# Reshaping a nanobody against a DUF7352 protein

The surface this nanobody covers is a patch of strands and loops, part hydrophobic and part charged, on a DUF7352 domain-containing protein from Bacteroidota. All structures and binding effects here are computed, not measured.

The target, possibly one domain of the full protein: MNTIHKFILPMKEESTITMPFGARIIKGENQEGFVAIWAIINTAAPSVDRHFRLYKTGQEIKETPEKLVFIGRADIHVGMDIGMHIFELI

The starting nanobody: EVQLQESGGGLVQAGGSLRLSCAASGSISSLRAIGWYRQAPGKQREVVAVIYSDGDTWYVDSVKGRFTISRDNAKNTVYLQMNSLKPEDTAVYYCNVQRSYVSDSPEWGKGTLVTVSS

Structure prediction before any mutation:
Amino acid sequence: MNTIHKFILPMKEESTITMPFGARIIKGENQEGFVAIWAIINTAAPSVDRHFRLYKTGQEIKETPEKLVFIGRADIHVGMDIGMHIFELI
Amino acid sequence: EVQLQESGGGLVQAGGSLRLSCAASGSISSLRAIGWYRQAPGKQREVVAVIYSDGDTWYVDSVKGRFTISRDNAKNTVYLQMNSLKPEDTAVYYCNVQRSYVSDSPEWGKGTLVTVSS
């Protein structure tokens, strides 16, 4: 069955999330203190590991930028002081 | 499923300290992460600090150097030591588990009120 699942990223620069194979990420943001991503998934698909990066504005990006796919921005502080940028590493 | 209960809030003068407790109904050693969150009146709930199963911690910049998150696996409790409190730290504080995925919005407890007077 195809449906939308929500995944919570740890508050770490690098993280790995187990997701159904072929999951299509559609959004990423801060939701009530959780850095969340949403993906269209198939519930029958086998699990695979997907790799993510969180970077603040001004933070050095050590990865080759062409390997990063932007997902969204998580505004952790009220008033948009410094946000976290959510990427998948391909 | 592990249930969490917040305690330790109160009224404190600016510059003072409080220690919040997050008591779990079961083992916390296998949970990916437990975090402290806060919500001031009229504002969205925001993450304050997180402790992970491997011992790593994360803090929002506004509390770094003042707040310390810790856990006691034997007591199944997570603590937030809050030092050098400021009026802007006034909020209801919540603890919650940070799982890898959820079906919908997380459930929140009643929280514990922290009021910092100037």

Numbering is sequential along each chain, with no antibody scheme. At the outset, the binder's CDR3 runs along the target's Lys6–Ile8 strand, CDR2 meets the target's Pro10–Lys12 loop, and framework residues cover the target's Glu32–Phe34. Every swap is in the binder, and each trial is made from, and compared with, the best design so far.

## Tyr101Ala

What does trimming this CDR3 ring to a methyl group do? The swap is predicted to impair binding. Tyr101 only grazes the target's Lys6, Phe7 and Ile8, yet without it no reliable pose emerges. Such light contacts do not explain the loss.

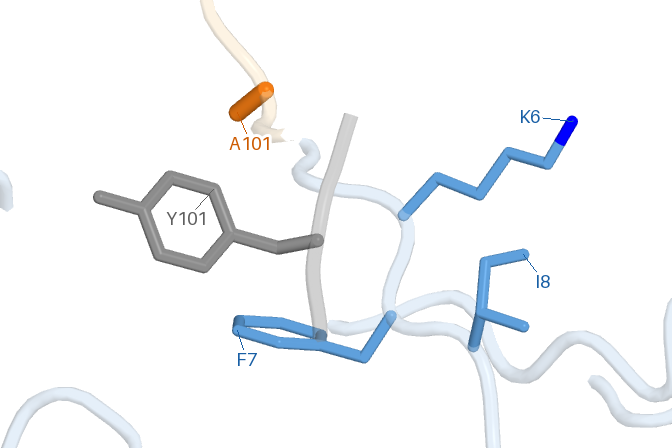
Tyr101Ala, overlaid on the earlier pose beside target Lys6, Phe7 and Ile8, with the old side chain gray, the new one orange and target residues blue. Dashes in these pictures mark polar contacts in a single prediction; the description keeps to bonds found in a majority of the models.

## Asp54Glu/Asp104Asn/Pro106Ala

How does a longer acid in CDR2 fare alongside two CDR3 swaps? The variant underperforms in silico, and its placement is uncertain. Beforehand, Asp54 forms a salt bridge with target Lys12, Asp104 brushes target Lys6, and Pro106 rests on target Phe34. Losing proline may loosen the loop, but no swap is tested separately.

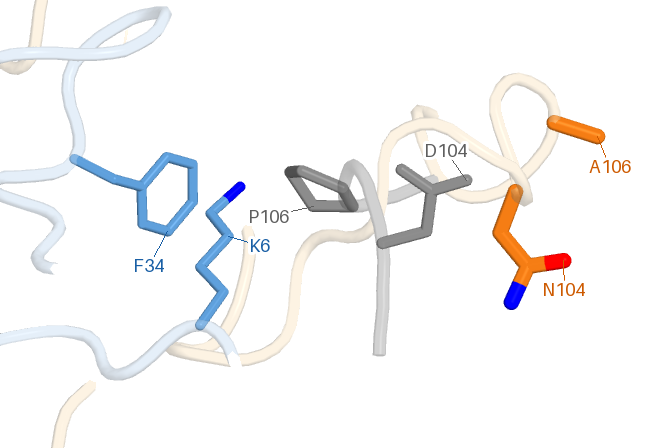
Pro106Ala and Asp104Asn on the earlier pose, with target Lys6 and Phe34.

## Val102Tyr

What about an aromatic at CDR3 position 102? The calculation disfavors it. Val102 pairs backbone to backbone with target Lys6, while the variant has no dependable pose. That bond needs no particular side chain, so the ring may disturb it indirectly.

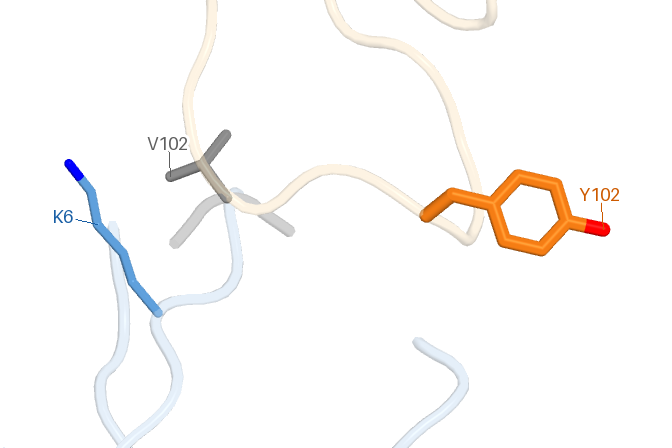
Val102Tyr on the earlier pose, with target Lys6.

## Tyr101Gln

Can a flexible amide stand in for the CDR3 tyrosine? This variant is predicted to bind worse. The ring's faint touch on target Lys6 through Ile8 gives way to an unsettled pose, suggesting that polarity alone cannot replace it.

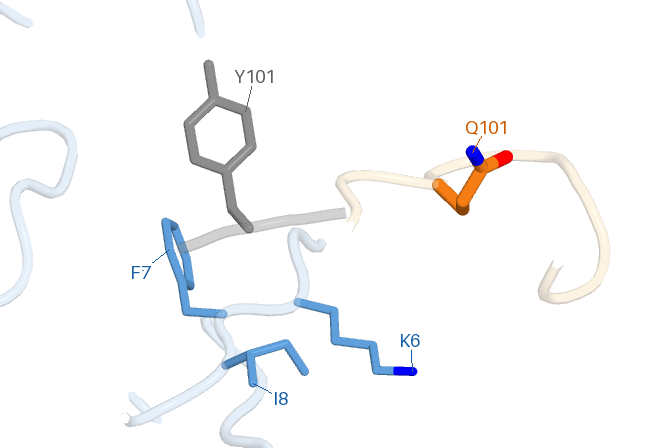
Tyr101Gln on the earlier pose, with target Lys6, Phe7 and Ile8.

## Leu31Phe/Asp56Tyr/Tyr101Ala

What happens when CDR1 and CDR2 each gain a ring and CDR3 loses one? The combination outperforms in silico and becomes the best design so far. Asp56 lay against target Lys12 in a salt bridge. Tyr56 spreads over the target's Pro10, Met11 and Lys12 and hydrogen-bonds to the Met11 backbone, plausibly a fuller match for a loop offering both hydrocarbon and exposed peptide groups.

The pose shifts, and Ala101 now touches target His5 and pairs with the target's Lys6 backbone. Position 31 makes no lasting contact before or after. Since Tyr101Ala was disfavored alone, its partners probably account for the gain.

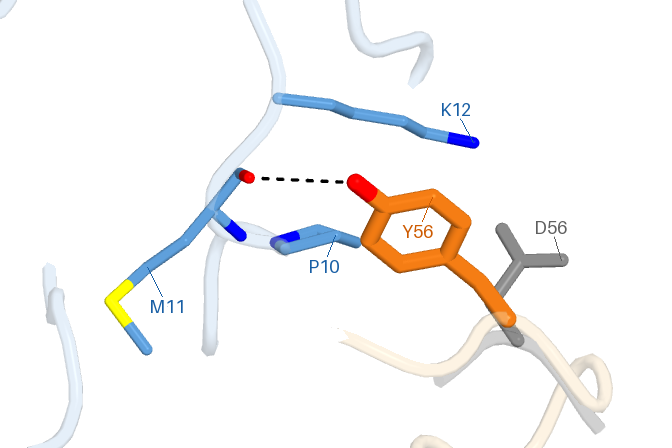
Asp56Tyr with target Pro10, Met11 and Lys12, the old binder laid onto the new pose.

## Ile34Val/Tyr52Gln/Asp104Pro

Where does one swap in each CDR lead? Binding is predicted to be far worse, with no convincing pose. Tyr52 had covered target Ile8 and Pro10 and hydrogen-bonded to the target's Met11 backbone. Binder Ile34 only skimmed target Phe34, and Asp104 had no steady partner. The lost ring is the likeliest cause, though proline could also distort CDR3.

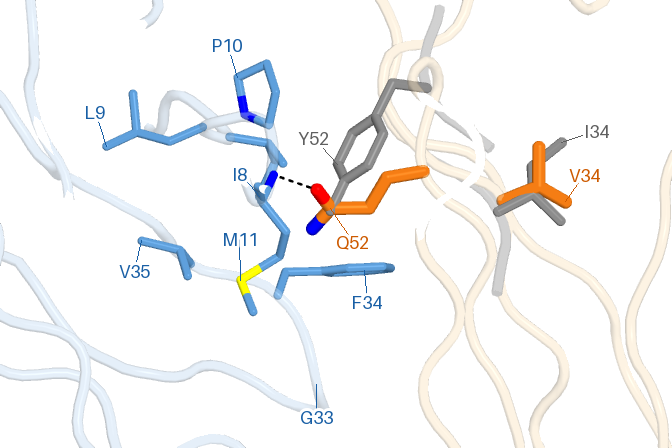
Tyr52Gln and Ile34Val near target Ile8, Pro10, Met11 and Phe34.

## Tyr52His/Asp54Arg/Ser103Asn

How do a smaller ring and a reversed charge in CDR2 combine with an amide in CDR3? They are strongly disfavored by the calculation, and the pose is unresolved. Histidine lacks tyrosine's reach toward the target's Met11 backbone. Arginine puts a positive charge where Asp54 grazed target Lys12, and Ser103 had a backbone hydrogen bond to target Lys6. Any of the three could contribute.

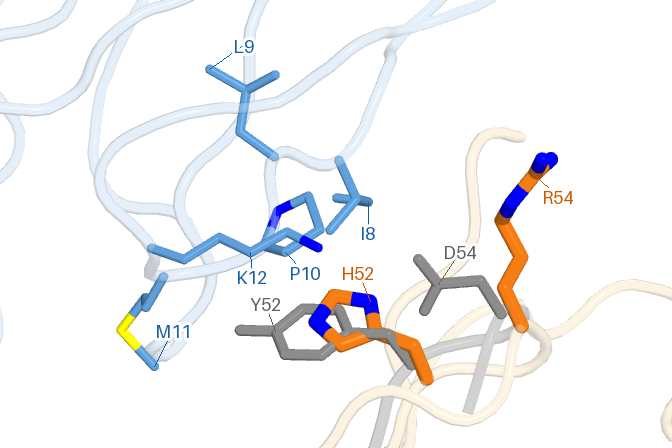
Tyr52His and Asp54Arg on the earlier pose, along target Ile8 through Lys12.

## Tyr56Asp/Gln98Met/Val102Ser

What follows from restoring the CDR2 acid while altering CDR3 twice? The set is predicted to destabilize the complex greatly. Asp56 regains its salt bridge to target Lys12 but gives up the broad coverage of that loop. Met98 keeps glutamine's packing on target Ile8 and Phe34 and adds more, but cannot keep its hydrogen bond to target Lys6. Ser102 loses valine's slight touch on target His5.

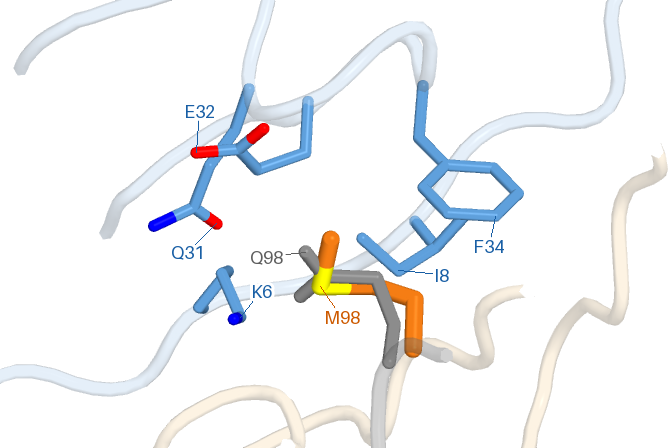
Gln98Met among target Lys6, Ile8, Gln31 and Phe34.

## Tyr56Asn/Ala101Thr/Asp104Asn

And three small polar residues across CDR2 and CDR3? This design underperforms badly in silico and sits in a different pose. Asn56 holds none of tyrosine's contacts. Thr101 leaves the target's His5 and Lys6 and, like Asn104, merely brushes target Arg24. Both loops appear to have lost their footing.

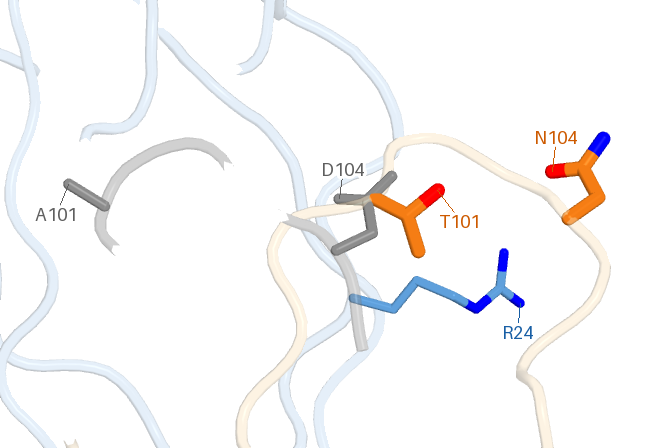
Ala101Thr and Asp104Asn near target Arg24, the old binder laid onto the new pose.

## Ala33Pro/Tyr56Asp/Ala101Tyr

Suppose positions 56 and 101 revert while CDR1 takes a proline? The calculation heavily disfavors the result and finds no trustworthy pose. Ala33 had rested on target Phe34, Tyr56 on the target's Pro10–Lys12 loop, and Ala101 against target His5. With all three replaced together, none can be judged individually.

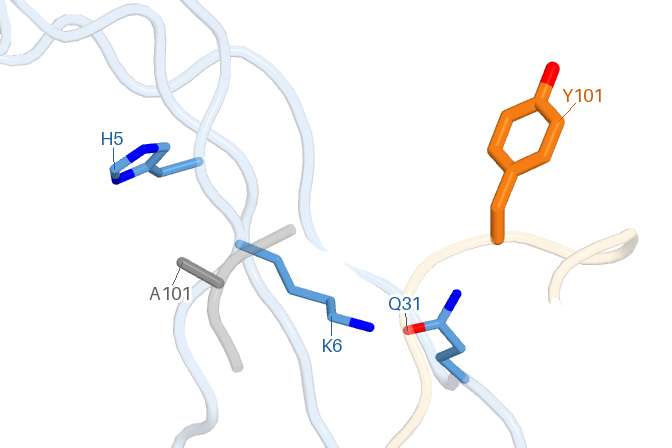
Ala101Tyr on the earlier pose, with target His5, Lys6 and Gln31.

## Trp58Tyr/Ser100Asp/Ser105Gly

What comes of a smaller CDR2 aromatic, with an acid and a glycine in CDR3? The trio is predicted to improve binding and is carried forward. Tyr58 keeps tryptophan's contact with target Met11 but lets go of target Val78. Where Ser100 just brushed target Lys6, Asp100 lies against target Phe7 and hydrogen-bonds to the target's Ile8 backbone, a natural role for a short carboxylate. Position 105 stays peripheral, and binder Asn96 now meets target Phe34. The new bond may help, but the credit is shared.

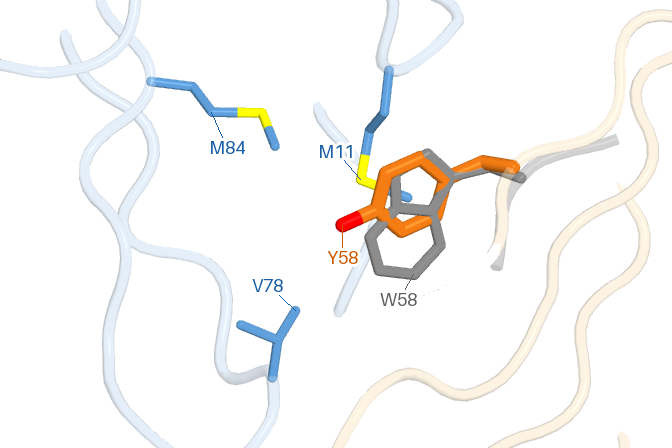
Trp58Tyr with target Met11, Val78 and Met84.

## Tyr56Asp/Tyr58Trp/Pro106Phe

How do two CDR2 reversions fare with a phenylalanine in CDR3? The variant is predicted to bind much worse. Trp58 recovers target Val78, but Asp56 again trades broad packing and a backbone bond for a salt bridge to target Lys12. Pro106 had nestled against target Glu32 and Phe34, whereas Phe106 finds no steady partner. A bigger side chain need not make more contact.

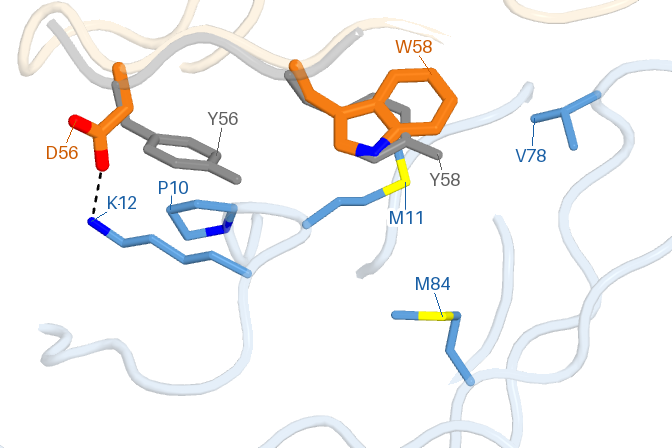
Tyr56Asp and Tyr58Trp near target Pro10, Met11, Lys12 and Val78.

## Ala101Tyr

What does tyrosine alone do at position 101 in this background? It is predicted to stabilize the complex, giving a new best design so far. Tyr101 retains alanine's contact with target His5 and its backbone pairing with target Lys6, and also reaches target Phe7, which binder Asp100 relinquishes. The ring probably gains by covering the side chains flanking that pairing. So the earlier winning trio may have succeeded despite its alanine.

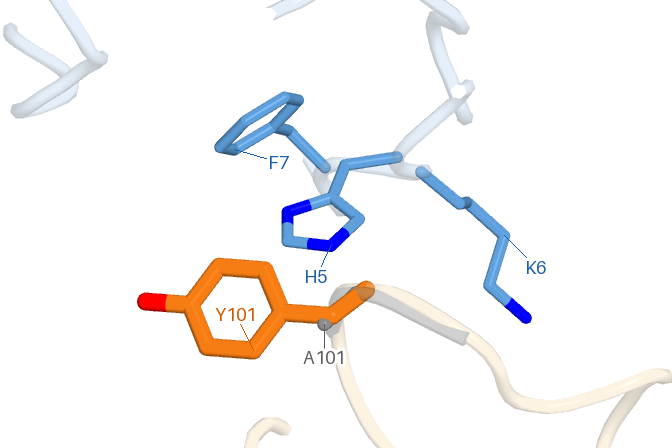
Ala101Tyr with target His5, Lys6 and Phe7.

## Asn96Asp

What if an amide at the base of CDR3 becomes an acid? The swap is predicted to impair binding severely. Asp96 still touches target Phe34, but its negative charge sits close to target Glu32, so repulsion is a likely cause. Hydrogen bonds from binder Arg32 to the target's Ile8 backbone and from binder Gln98 to target Gln31 also disappear.

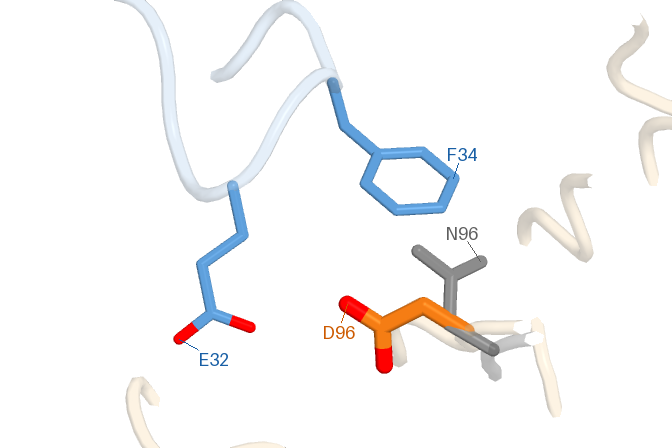
Asn96Asp with target Glu32 and Phe34.

## Tyr52Asn/Asn96Ile/Asp104Glu

How about an amide in CDR2, with a branched hydrocarbon and a longer acid in CDR3? The design underperforms by a wide margin in silico and cannot be placed reliably. Asparagine is probably too short to replace Tyr52 across target Ile8, Pro10 and Met11. The other swaps alter Asn96, which lay on target Phe34, and Asp104, whose backbone bonded to target Gln31.

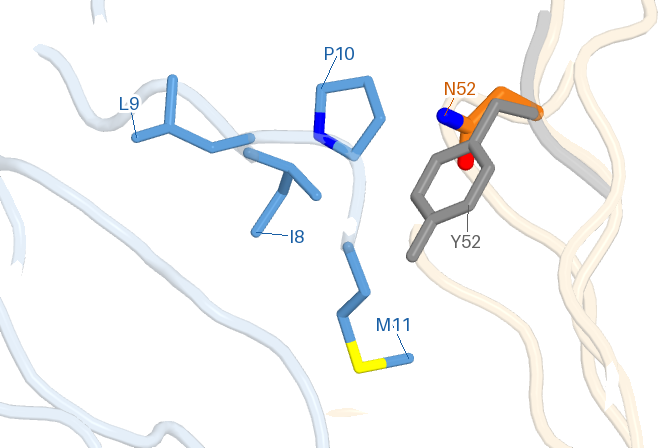
Tyr52Asn on the earlier pose, along target Ile8 through Met11.

## Tyr52Phe/Tyr56Phe/Gln98Ile

What happens when two CDR2 residues and one in CDR3 turn nonpolar? Predicted binding is far worse, with no clear pose. Both tyrosines had hydrogen-bonded to the target's Met11 backbone, and Gln98 to target Lys6 and Gln31. The replacements could still pack, but their side chains cannot hydrogen-bond, which suggests that at least some of these bonds matter.

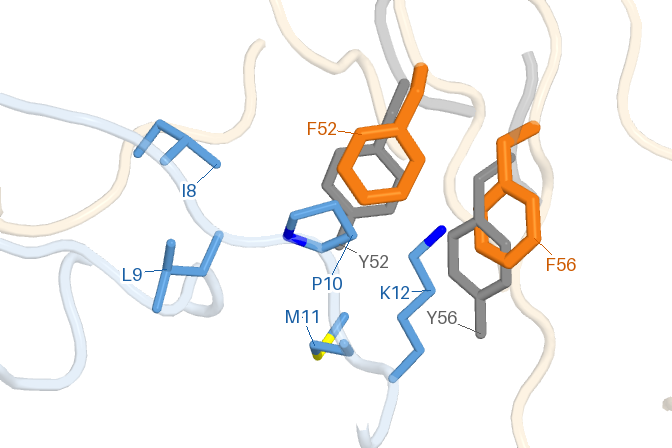
Tyr56Phe and Tyr52Phe on the earlier pose, along target Ile8 through Lys12.

## Val50Tyr

How does a larger residue fare at the start of CDR2? The calculation strongly disfavors it. Tyr50 keeps valine's contact with target Met11, adds target Phe34 and bonds to the target's Gly33 backbone. However, binder Tyr37 shifts its bond from that Gly33 to target Glu32, and binder Ser103 loses a bond to target Lys6. The ring may be displacing better interactions than it brings.

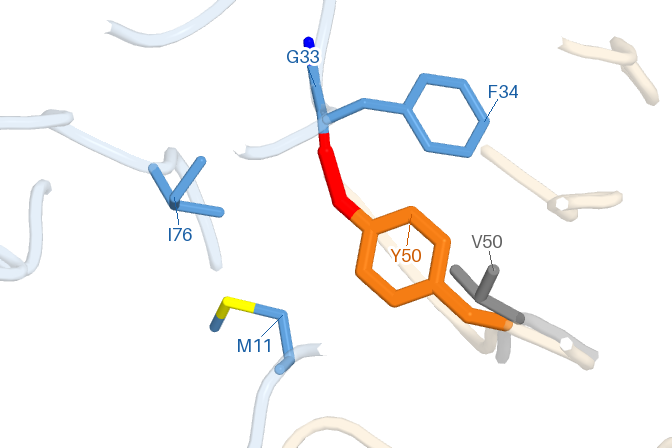
Val50Tyr with target Met11, Gly33, Phe34 and Ile76.

## Tyr52Glu/Tyr56Arg/Asp100Glu

What do two charges in CDR2 and a lengthened acid in CDR3 produce? They are predicted to destabilize the complex markedly, leaving the pose in doubt. Both rings that covered target Pro10 are gone, and arginine may repel target Lys12. Glutamate may also overshoot the bond that Asp100 made to the target's Ile8 backbone.

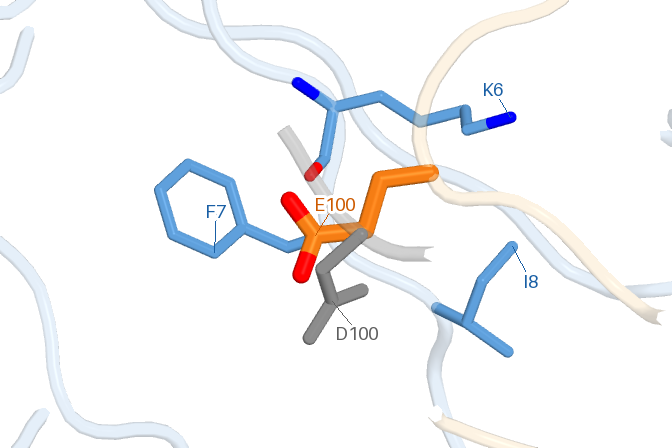
Asp100Glu on the earlier pose, with target Lys6, Phe7 and Ile8.

## Asn96Phe

How does an aromatic compare with the amide at position 96? It is predicted to bind far worse. Phe96 touches target Phe34 just as asparagine did, but binder Tyr37 loses its hold on target Gly33, and binder Glu46 leaves target Gly79. Crowding is a plausible cause. Taken with the aspartate result, this site seems to prefer a small, neutral residue.

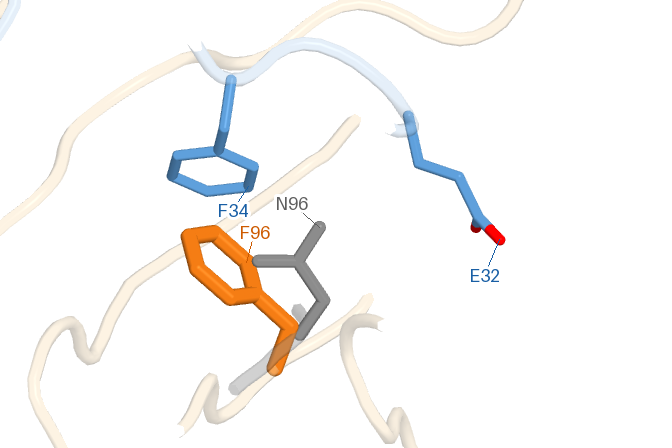
Asn96Phe with target Glu32 and Phe34.

## The resulting design

The best design overall comes from the lone Ala101Tyr trial and differs from the start by Leu31Phe/Asp56Tyr/Trp58Tyr/Ser100Asp/Ser105Gly. It is predicted to bind far better than the starting nanobody, with a confidently modelled interface.

Its sequence: EVQLQESGGGLVQAGGSLRLSCAASGSISSFRAIGWYRQAPGKQREVVAVIYSDGYTYYVDSVKGRFTISRDNAKNTVYLQMNSLKPEDTAVYYCNVQRDYVSDGPEWGKGTLVTVSS

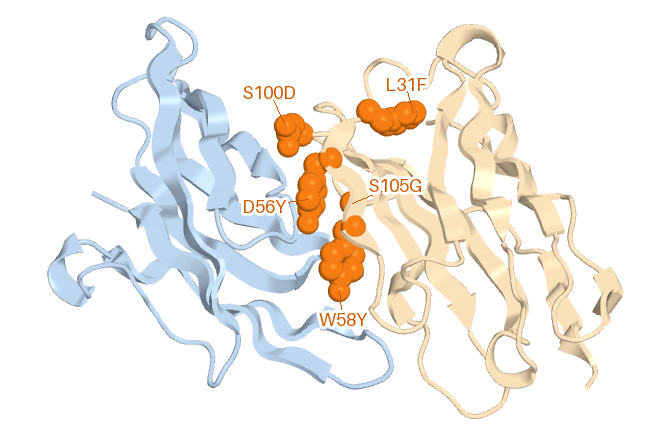
The final complex, target pale blue and binder pale orange, with side chains that differ from the start as orange spheres.

## What this target wants

Over the target's Pro10–Lys12 loop, the predictions favor tyrosines at binder positions 52 and 56, which both pack and bond to the backbone. Every variant replacing either is disfavored, though always alongside other swaps. Compact Val50 and aromatic Tyr58 complete the cover of target Met11.

Along the target's His5–Ile8 strand, they favor a ring at binder position 101. The modelled design adds hydrogen bonds there from binder Arg32, Gln98, Asp100 and Ser103. Around target Phe34, small neutral Asn96 is preferred, supported by binder Ala33, Tyr37 and Pro106. The binder's framework residues Gln44, Glu46, Val47 and Val60 hold the target's His77–Gly79.

The calculations argue against an acid at binder position 96 beside target Glu32, against bulky rings at 50 or 96, and against trading hydrogen-bonding side chains for purely hydrophobic ones.